# Substitutions in a nanobody against a Phd/YefM antitoxin

The target is a type II toxin-antitoxin system Phd/YefM family antitoxin from Lactiplantibacillus.

Target sequence: MRAVPYNQFQRNLSNYMKQVNHDSDSLLVTTKQPENAIVVIGKRDYDAMQETMYLLSSEKTHAEINRGAAQFNDHSGG

Starting nanobody, numbered sequentially along the chain: QVQLQESGGGLVQAGGSLRLSCAASGRTGSINLVGWFRQAPGKEREFVAAIMWLGPVTKYVDSVKGRFTISRDNSKNTVYLEMNSLKPEDTAVYYCGAVALRSVGGTSPSEYDYWGQGTQVTVSS

Backbone model:
């Protein structure tokens, strides 16, 4: 993971926001106090991470989830 | 681009232990998920375990729960698979794979964007 000191991140905030979104990349912002470090990712990437987390936490497989959705959509009696 | 390199395979007697390593290089900030898969001769590549790159969530196939542990060391860009109580049926080529940050993946090999070359694990009876 690429690391950037807080002062550099602060001075170039708009450019780093563009980079993380355009490059689909994550960024570690470091400080002198390591407990205050943050990880920065783009919103679309965060949304994909949430979906992956859901799939990994489910007792069902990806295929089982998709099959259930197909059955549900066919419920309308066509 | 992400490059993955597995290591730590070998020959071990049943009941023994091995630790596999998957070292990532390149644009490692673009990884969402790392998974271990295995392929025995004449079989399809099957899921073993996965860990999210940016979080603590893990998943295991039922046949390895309690015996295998997946872990991560972000300072080394490396994912580990600790394999204990090995059985002959664990014999396979083990592959690590990675899912890109913007992609969604789970337990299917087709969801993984990057692959290593594999490391052989052989468990003798």
């Amino acid at each position: 993971m690429r690391a950037v000191p807080y002062n550099q991140f602060q001075r170039n905030l708009s450019n780093y926001m563009k980079q993380v979104n355009h490059d689909s990349d994550s960024l570690l912002v470091t400080t002198k106090q390591p407990e205050n470090a943050i990880v920065v990712i783009g919103k679309r990437d965060y949304d994909a991470m949430q979906e992956t987390m859901y799939l990994l936490s489910s007792e069902k497989t990806h295929a089982e989830i998709n099959r259930g959705a197909a059955q549900f959509n066919d419920h309308s009696g066509g | 681009q992400v490059q993955l390199q597995e290591s730590g395979g070998g020959l071990v007697q049943a009941g023994g232990s091995l630790r596999l390593s998957c070292a990532a290089s390149g644009r490692t900030g673009s990884i969402n998920l790392v998974g271990w898969f295995r392929q025995a001769p004449g079989k399809e590549r099957e899921f073993v375990a996965a860990i999210m790159w940016l979080g603590p969530v893990t998943k295991y196939v039922d046949s390895v729960k309690g015996r295998f542990t997946i872990s991560r060391d972000n300072s080394k860009n490396t994912v580990y698979l600790e394999m204990n109580s090995l059985k002959p049926e664990d014999t396979a080529v083990y592959y690590c794979g990675a899912v890109a940050l913007r992609s969604v993946g789970g337990t299917s090999p087709s969801e993984y964007d990057y692959w290593g070359q594999g490391t052989q694990v052989t468990v003798s009876s």

All structures and binding effects here come from computed models of the complex, not from measurements.

## K59→I, R102→K, T107→V

These three binder substitutions are predicted to be beneficial, and the variant becomes the parent sequence. In CDR2, K59 contacted target L56 and the backbone of S58; I59 gives up that hydrogen bond and lies against L56, H62 and I65. In CDR3, V107 meets target T61, E64 and I65, where threonine made no lasting contact. The binder's framework joins in, with F47 against target I65 and D62 hydrogen bonding to N66.

K102 keeps target S24 but loses the arginine's N21 hydrogen bond and D45 salt bridge, along with its closeness to the like-charged R44. Better nonpolar coverage around target I65 is a plausible source of the gain, though no substitution is tested alone.

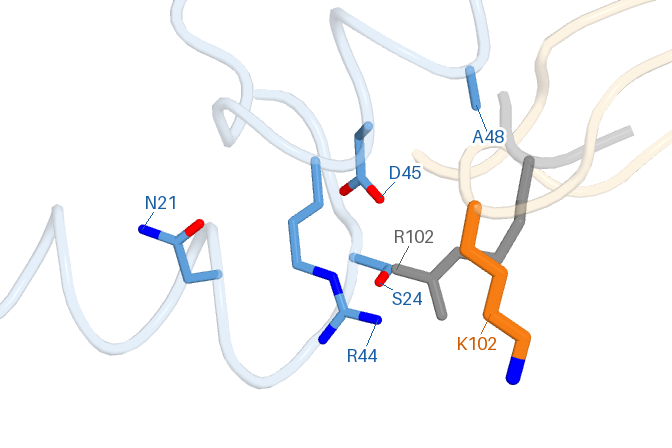
R102→K near target N21, S24, R44 and D45, with the old side chain in gray, the new one in orange and target residues in blue. Here and below, any dashes link polar atoms that lie close in one sampled model; the discussion ignores those that don't recur across predictions.

## M52→L, I59→K, K102→R, S103→K

This variant is predicted to bind worse and is discarded. Back as lysine, position 59 reaches only target L56, and binder F47 loses target I65. R102 hydrogen bonds to target N21 and S24, but again sits near R44, this time without the D45 salt bridge. L52 trades target M49 for L56, and position 103 stays peripheral. Uncovering target I65 may explain the decline.

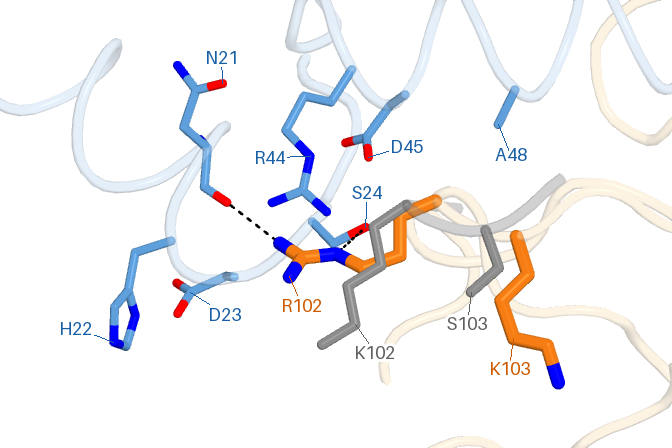
K102→R and S103→K, with target N21, S24, R44, D45 and A48.

## L54→F, K102→Q

The pair is predicted to be neutral, so the parent sequence stays. F54 keeps leucine's contact with target M49 and extends to M1 and S26, with no evident return. Q102 rests against target S24 just as lysine did, suggesting that this contact does not need a positive charge.

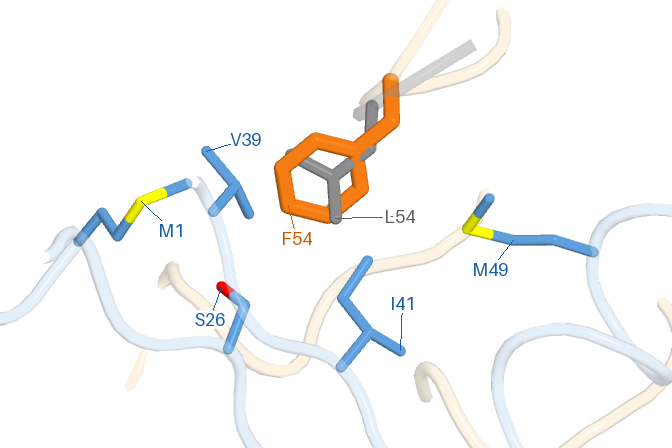
L54→F beside target M1, S26 and M49.

## G29→H, S30→R, I59→S

Here the result is computed to be strongly unfavorable, and the binder shifts on the target. Locally, CDR1 looks reasonable: H29 keeps the backbone bonding to target S26 and adds D25, while R30 exchanges serine's hydrogen bonds to S24 and D25 for a D25 salt bridge. But the small, polar S59 loses target H62 and I65, and the framework contacts with I65 and N66 disappear. The new polar contacts apparently cannot offset these losses, and the variant is dropped.

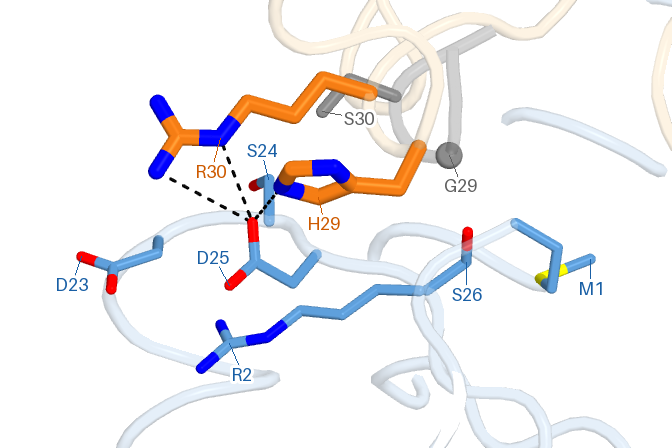
G29→H and S30→R along target S24, D25 and S26.

## R27→N, L33→Y, L54→Q, I59→N

This combination is expected to be a much weaker binder and is set aside. It cannot be placed reliably on the target, so its contacts are unknown. In the parent sequence, R27 bonds to the backbone of target D23, L33 touches L56, L54 touches M49, and I59 covers L56, H62 and I65. Making several hydrophobic contact residues more polar at once could well be the problem.

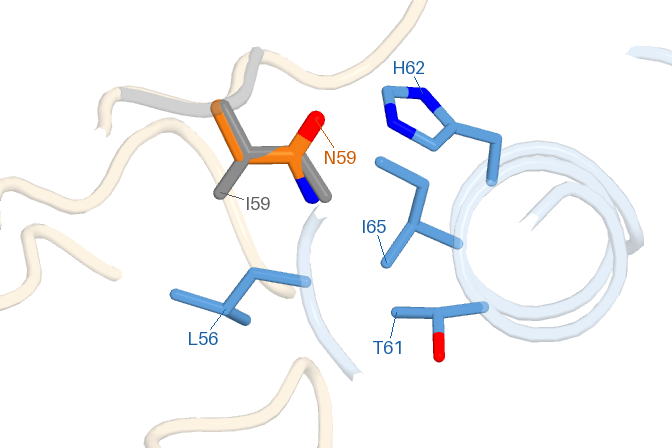
I59→N near target L56, H62 and I65, with the variant overlaid on the parent sequence's pose.

## P56→A, I59→L

Predicted binding is essentially unchanged, and neither substitution is kept. Binder P56 only grazed target M53, so alanine has little to lose. L59 covers target L56, H62 and I65 as isoleucine did, although binder L33 slips off L56. Position 59 seems to need an aliphatic side chain of this size more than a particular branching pattern.

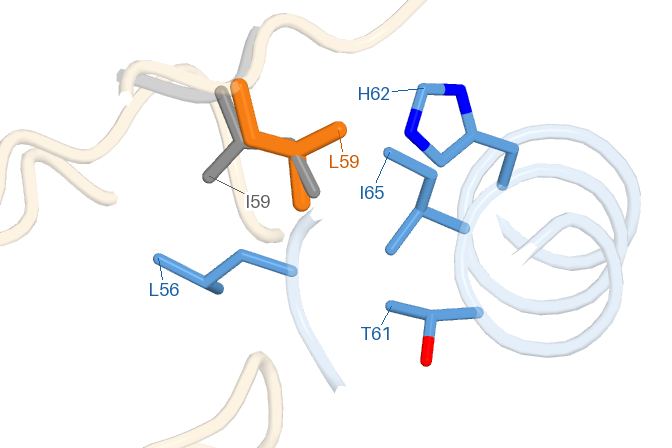
I59→L against target L56, H62 and I65.

## G29→S, N32→Y

Together these are predicted to be deleterious and are not retained. S29 adds a hydrogen bond to target D25, and Y32 keeps asparagine's bond to T52 while lying against M49 and T52. Meanwhile binder S30 loses its hydrogen bonds to target S24 and D25. The larger side chains may disturb how CDR1 sits, costing more than they add.

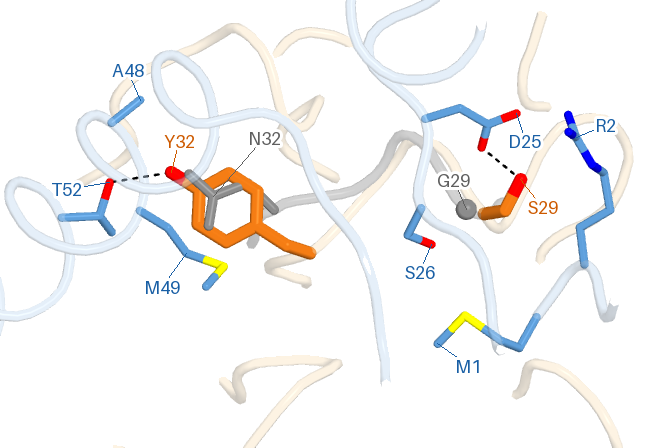
G29→S and N32→Y, with target D25, S26, M49 and T52.

## W53→M, G55→V

With these CDR2 substitutions the nanobody is predicted to bind better, giving a new parent sequence. Glycine 55 made no lasting contact, whereas valine fits against target M49 and M53, whose flexible, nonpolar side chains suit an aliphatic partner. Binder M52 also regains target L56, though binder L33 and S30 lose some contacts. Binder position 53 stays off the target as either residue. V55 is therefore the likelier contributor, but an indirect effect of removing tryptophan remains possible.

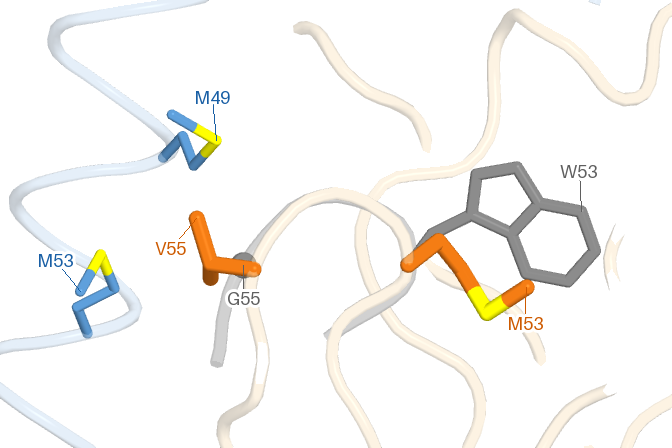
G55→V and W53→M beside target M49 and M53.

## R27→Y, V104→R

The variant is expected to be a weaker binder and is not kept. R27 bonded to the backbone of target D23 and formed a salt bridge with D25; tyrosine only skims D23 and S24. Binder G29 loses its bonds to target S26, although S30 finds new ones there. R104 touches target E51 without a salt bridge and gives up valine's contact with A48. Either site could account for the loss.

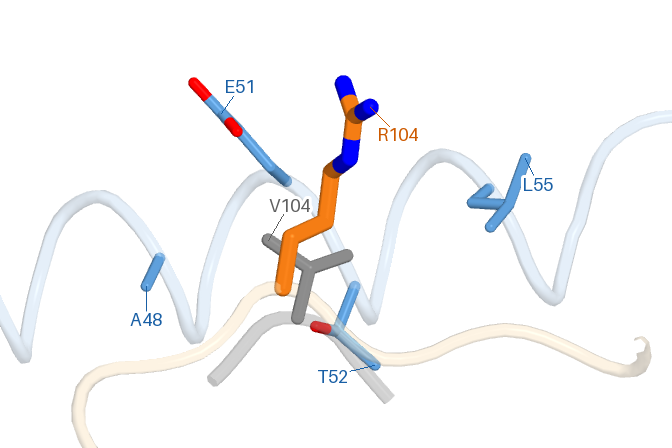
V104→R near target A48 and E51.

## G29→S, M52→L, K102→R

This set is computed to be unfavorable, leaving the parent sequence in place. S29 again bonds to target D25, while binder R27 and S30 lose contacts with that same aspartate, so serine may simply displace its neighbors. L52 retains only target M53, where methionine also reached M49, T52 and L56. R102 touches target S24 like lysine and adds nothing.

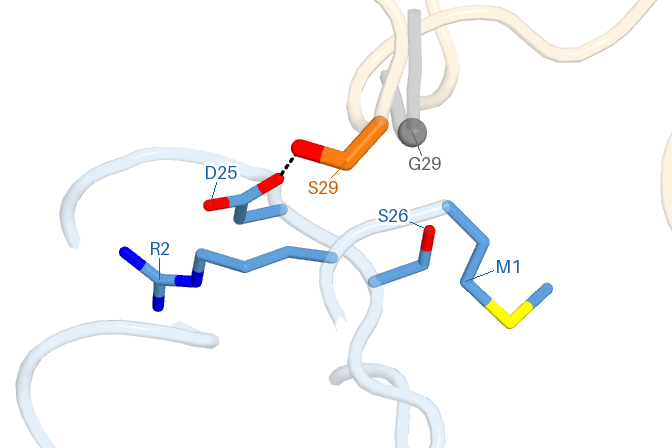
G29→S next to target M1, D25 and S26.

## S30→P, N32→R, M52→F, K102→R

These four are predicted to be strongly deleterious and are rejected. The binder adopts a different pose. Proline has no backbone NH to donate and restricts the loop, which may be why position 30 loses target D25. R32 no longer hydrogen bonds to target T52, and R102 leaves S24. F52 still meets target M49, T52 and M53, but after such a rearrangement individual effects are hard to separate.

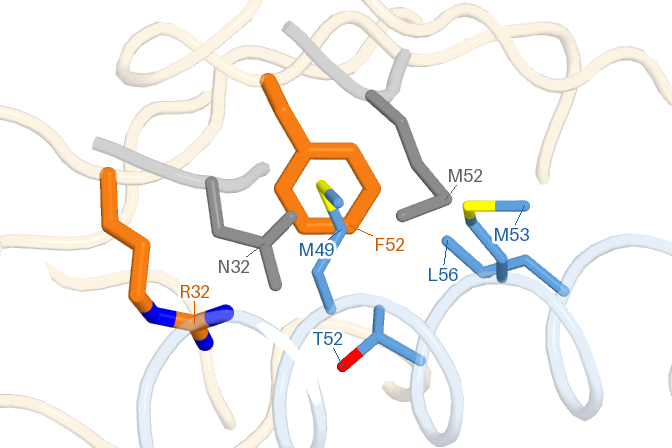
M52→F and N32→R, with target M49, T52, M53 and L56.

## S30→A, V104→F, G105→L

Binding is predicted to be worse, so the parent sequence stands. A30 preserves serine's contacts with target D25, including the backbone hydrogen bond. F104 keeps target A48 and E51, and both it and L105 reach L55. However, the bond from G105's backbone to target T52 is gone. Glycine may allow a close approach to this helix that is worth more than extra hydrophobic contact.

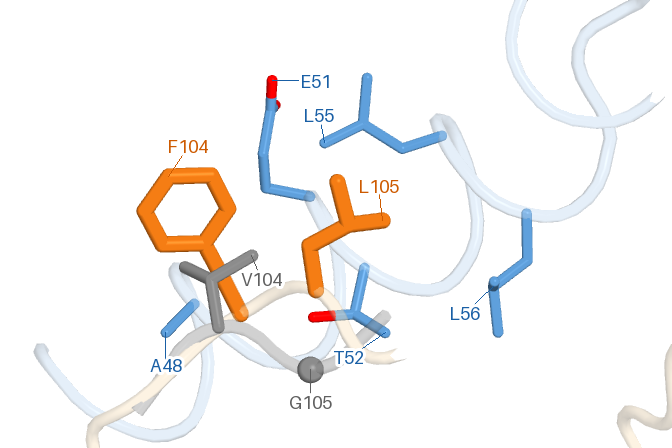
V104→F and G105→L along target A48, E51, T52 and L55.

## R27→S, L33→T, S103→K, V104→T

This variant, too, is expected to be a weaker binder and is left behind. Serine 27 is short and uncharged, and loses arginine's interactions with target D23 and D25. The rest changes little: positions 33 and 103 remain marginal, and T104 meets target A48 and E51 as valine did. That makes losing R27 the most likely cause.

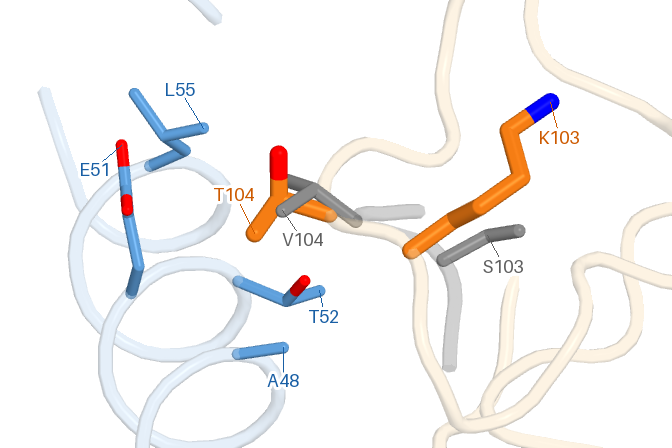
V104→T and S103→K near target A48, E51 and T52.

## R27→M, L101→K

The pair is computed to be unfavorable and is dropped. Methionine has much of arginine's length but no charge, and only brushes target D23. Binder G29 and S30 also lose their backbone bonds to target S26 and D25. L101 lay against target D25, I41 and D45; lysine touches S24 and D45 without forming a salt bridge. Nearby acidic residues evidently do not guarantee a good site for a positive charge.

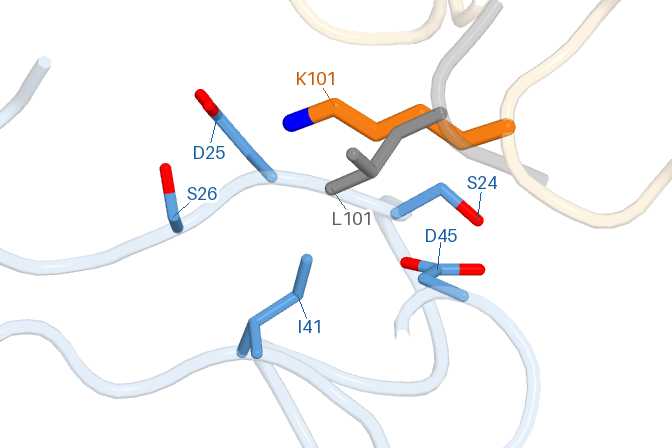
L101→K among target S24, D25, I41 and D45.

## V55→T, V104→L, G106→S

These substitutions are predicted to be neutral and are not carried forward. Threonine, shaped much like valine, keeps position 55 against target M49 and M53. L104 likewise keeps target A48 and E51, and S106 gives up only a glancing contact with L56. Modest changes that preserve the packing appear to be tolerated.

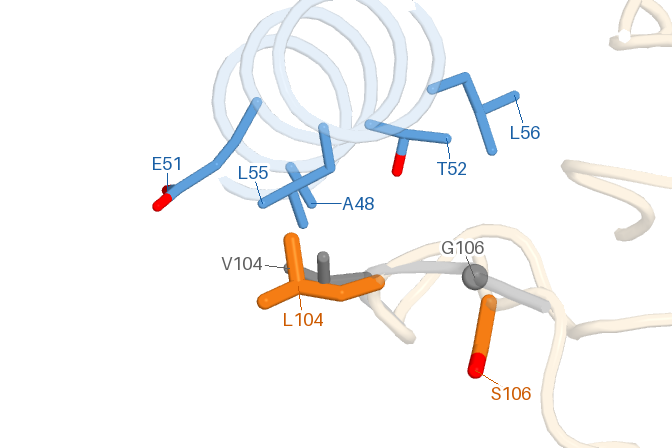
V55→T's companion substitutions V104→L and G106→S, with target A48, E51 and L56.

## S30→E, L54→V, L101→S

The variant is predicted to bind far worse and is discarded. No dependable pose emerges, so any explanation rests on the parent sequence. Glutamate 30 would put a negative charge beside target D25, valine 54 has less reach toward M49, and serine 101 removes the bulk that met D25, I41 and D45. Repulsion and lost packing could both contribute.

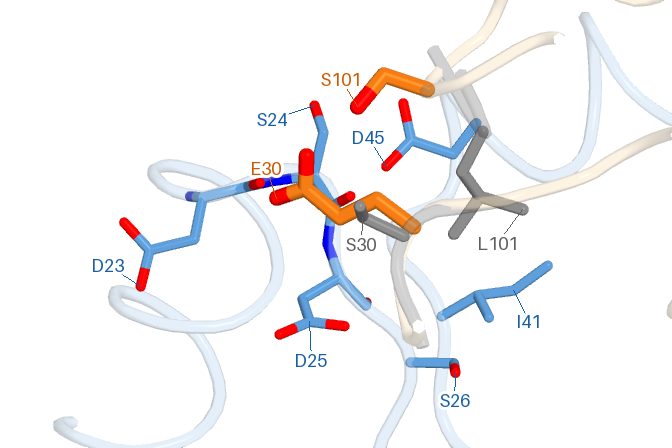
L101→S and S30→E near target D25, I41 and D45, with the variant superimposed on the parent sequence's pose.

## L54→Y, I59→L

The computed effect is neutral, and the parent sequence is retained. Y54 keeps target M49, adds M1 and hydrogen bonds to S26, while L59 again matches isoleucine's contacts. Elsewhere, binder G29 loses its backbone pairing with target S26, N32 loses T52, and V55 loses M49. Gains and losses may roughly cancel.

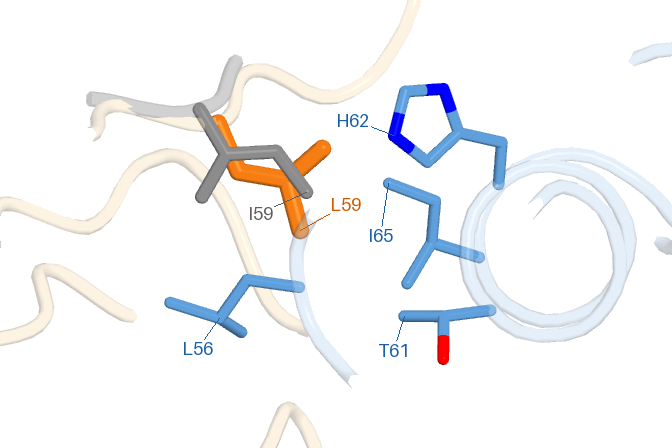
I59→L with target L56, H62 and I65.

## I31→T, M52→L, S103→K, E111→D

This combination is predicted to be beneficial and becomes the parent sequence. The substituted residues' own contacts do not explain why: positions 31 and 111 stay off the target, 103 remains at the margin, and L52 keeps only target M53 from methionine's broader footprint. Binder R27 does gain a salt bridge with target D23, and T28 a bond to the backbone of M1, while N32 loses T52 and S30 loses its packing against D25. An indirect adjustment of CDR1 is possible. M52→L and S103→K also appeared in variants that fared worse, so neither can be credited individually.

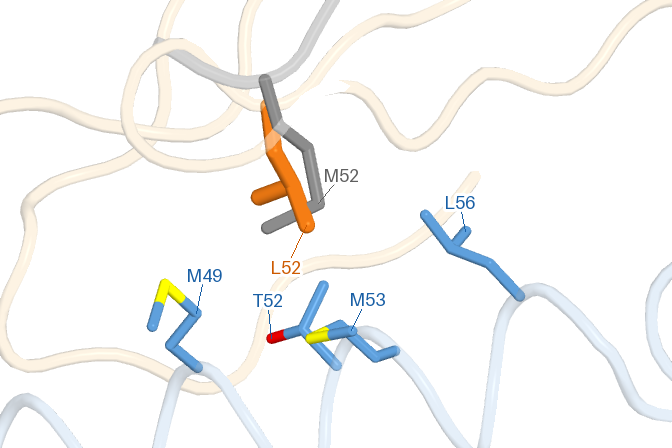
M52→L beside target M49, T52, M53 and L56.

## The resulting nanobody

The best design overall carries I31→T, M52→L, W53→M, G55→V, K59→I, R102→K, S103→K, T107→V and E111→D. It is predicted to bind far better than the starting nanobody, with a confidently modelled interface.

Final sequence: QVQLQESGGGLVQAGGSLRLSCAASGRTGSTNLVGWFRQAPGKEREFVAAILMLVPVTIYVDSVKGRFTISRDNSKNTVYLEMNSLKPEDTAVYYCGAVALKKVGGVSPSDYDYWGQGTQVTVSS

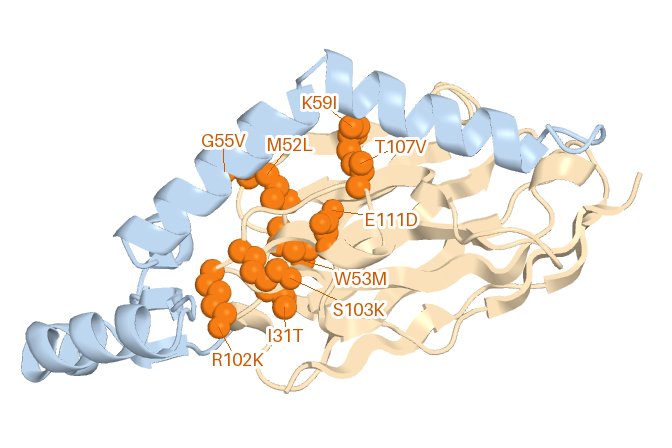
The final complex, with the target in pale blue, the binder in pale orange and side chains that differ from the start as orange spheres.

## What this target wants from a binder

Along the target's helices, the predictions favor moderately sized, mostly aliphatic side chains. Binder position 59 takes isoleucine or leucine against target L56, H62 and I65, supported by V107 and F47 at I65. Position 55 takes valine or threonine against target M49 and M53, and position 104 takes valine or leucine against A48 and E51. Leucine suffices at 54, where aromatics show no net gain. The framework extends the interface, with D62 bonding to target N66 and R38, A40, K43 and E46 gathered around target F72.

At the target's D23–S26 loop, the predictions favor charge pairing and backbone hydrogen bonds: arginine at binder position 27, glycine at 29 and serine at 30. They also favor L101 against target D25 and D45, lysine or glutamine at 102 against S24, and G105 with its backbone bonded to T52.

The models argue against polar residues at 59 or 101, replacing R27, enlarging G29 or G105, proline or charged residues at 30, and returning to arginine at 102. Each was tested alongside other substitutions, so these are tendencies. Repeatedly, an added contact brings no predicted benefit when neighboring residues lose theirs.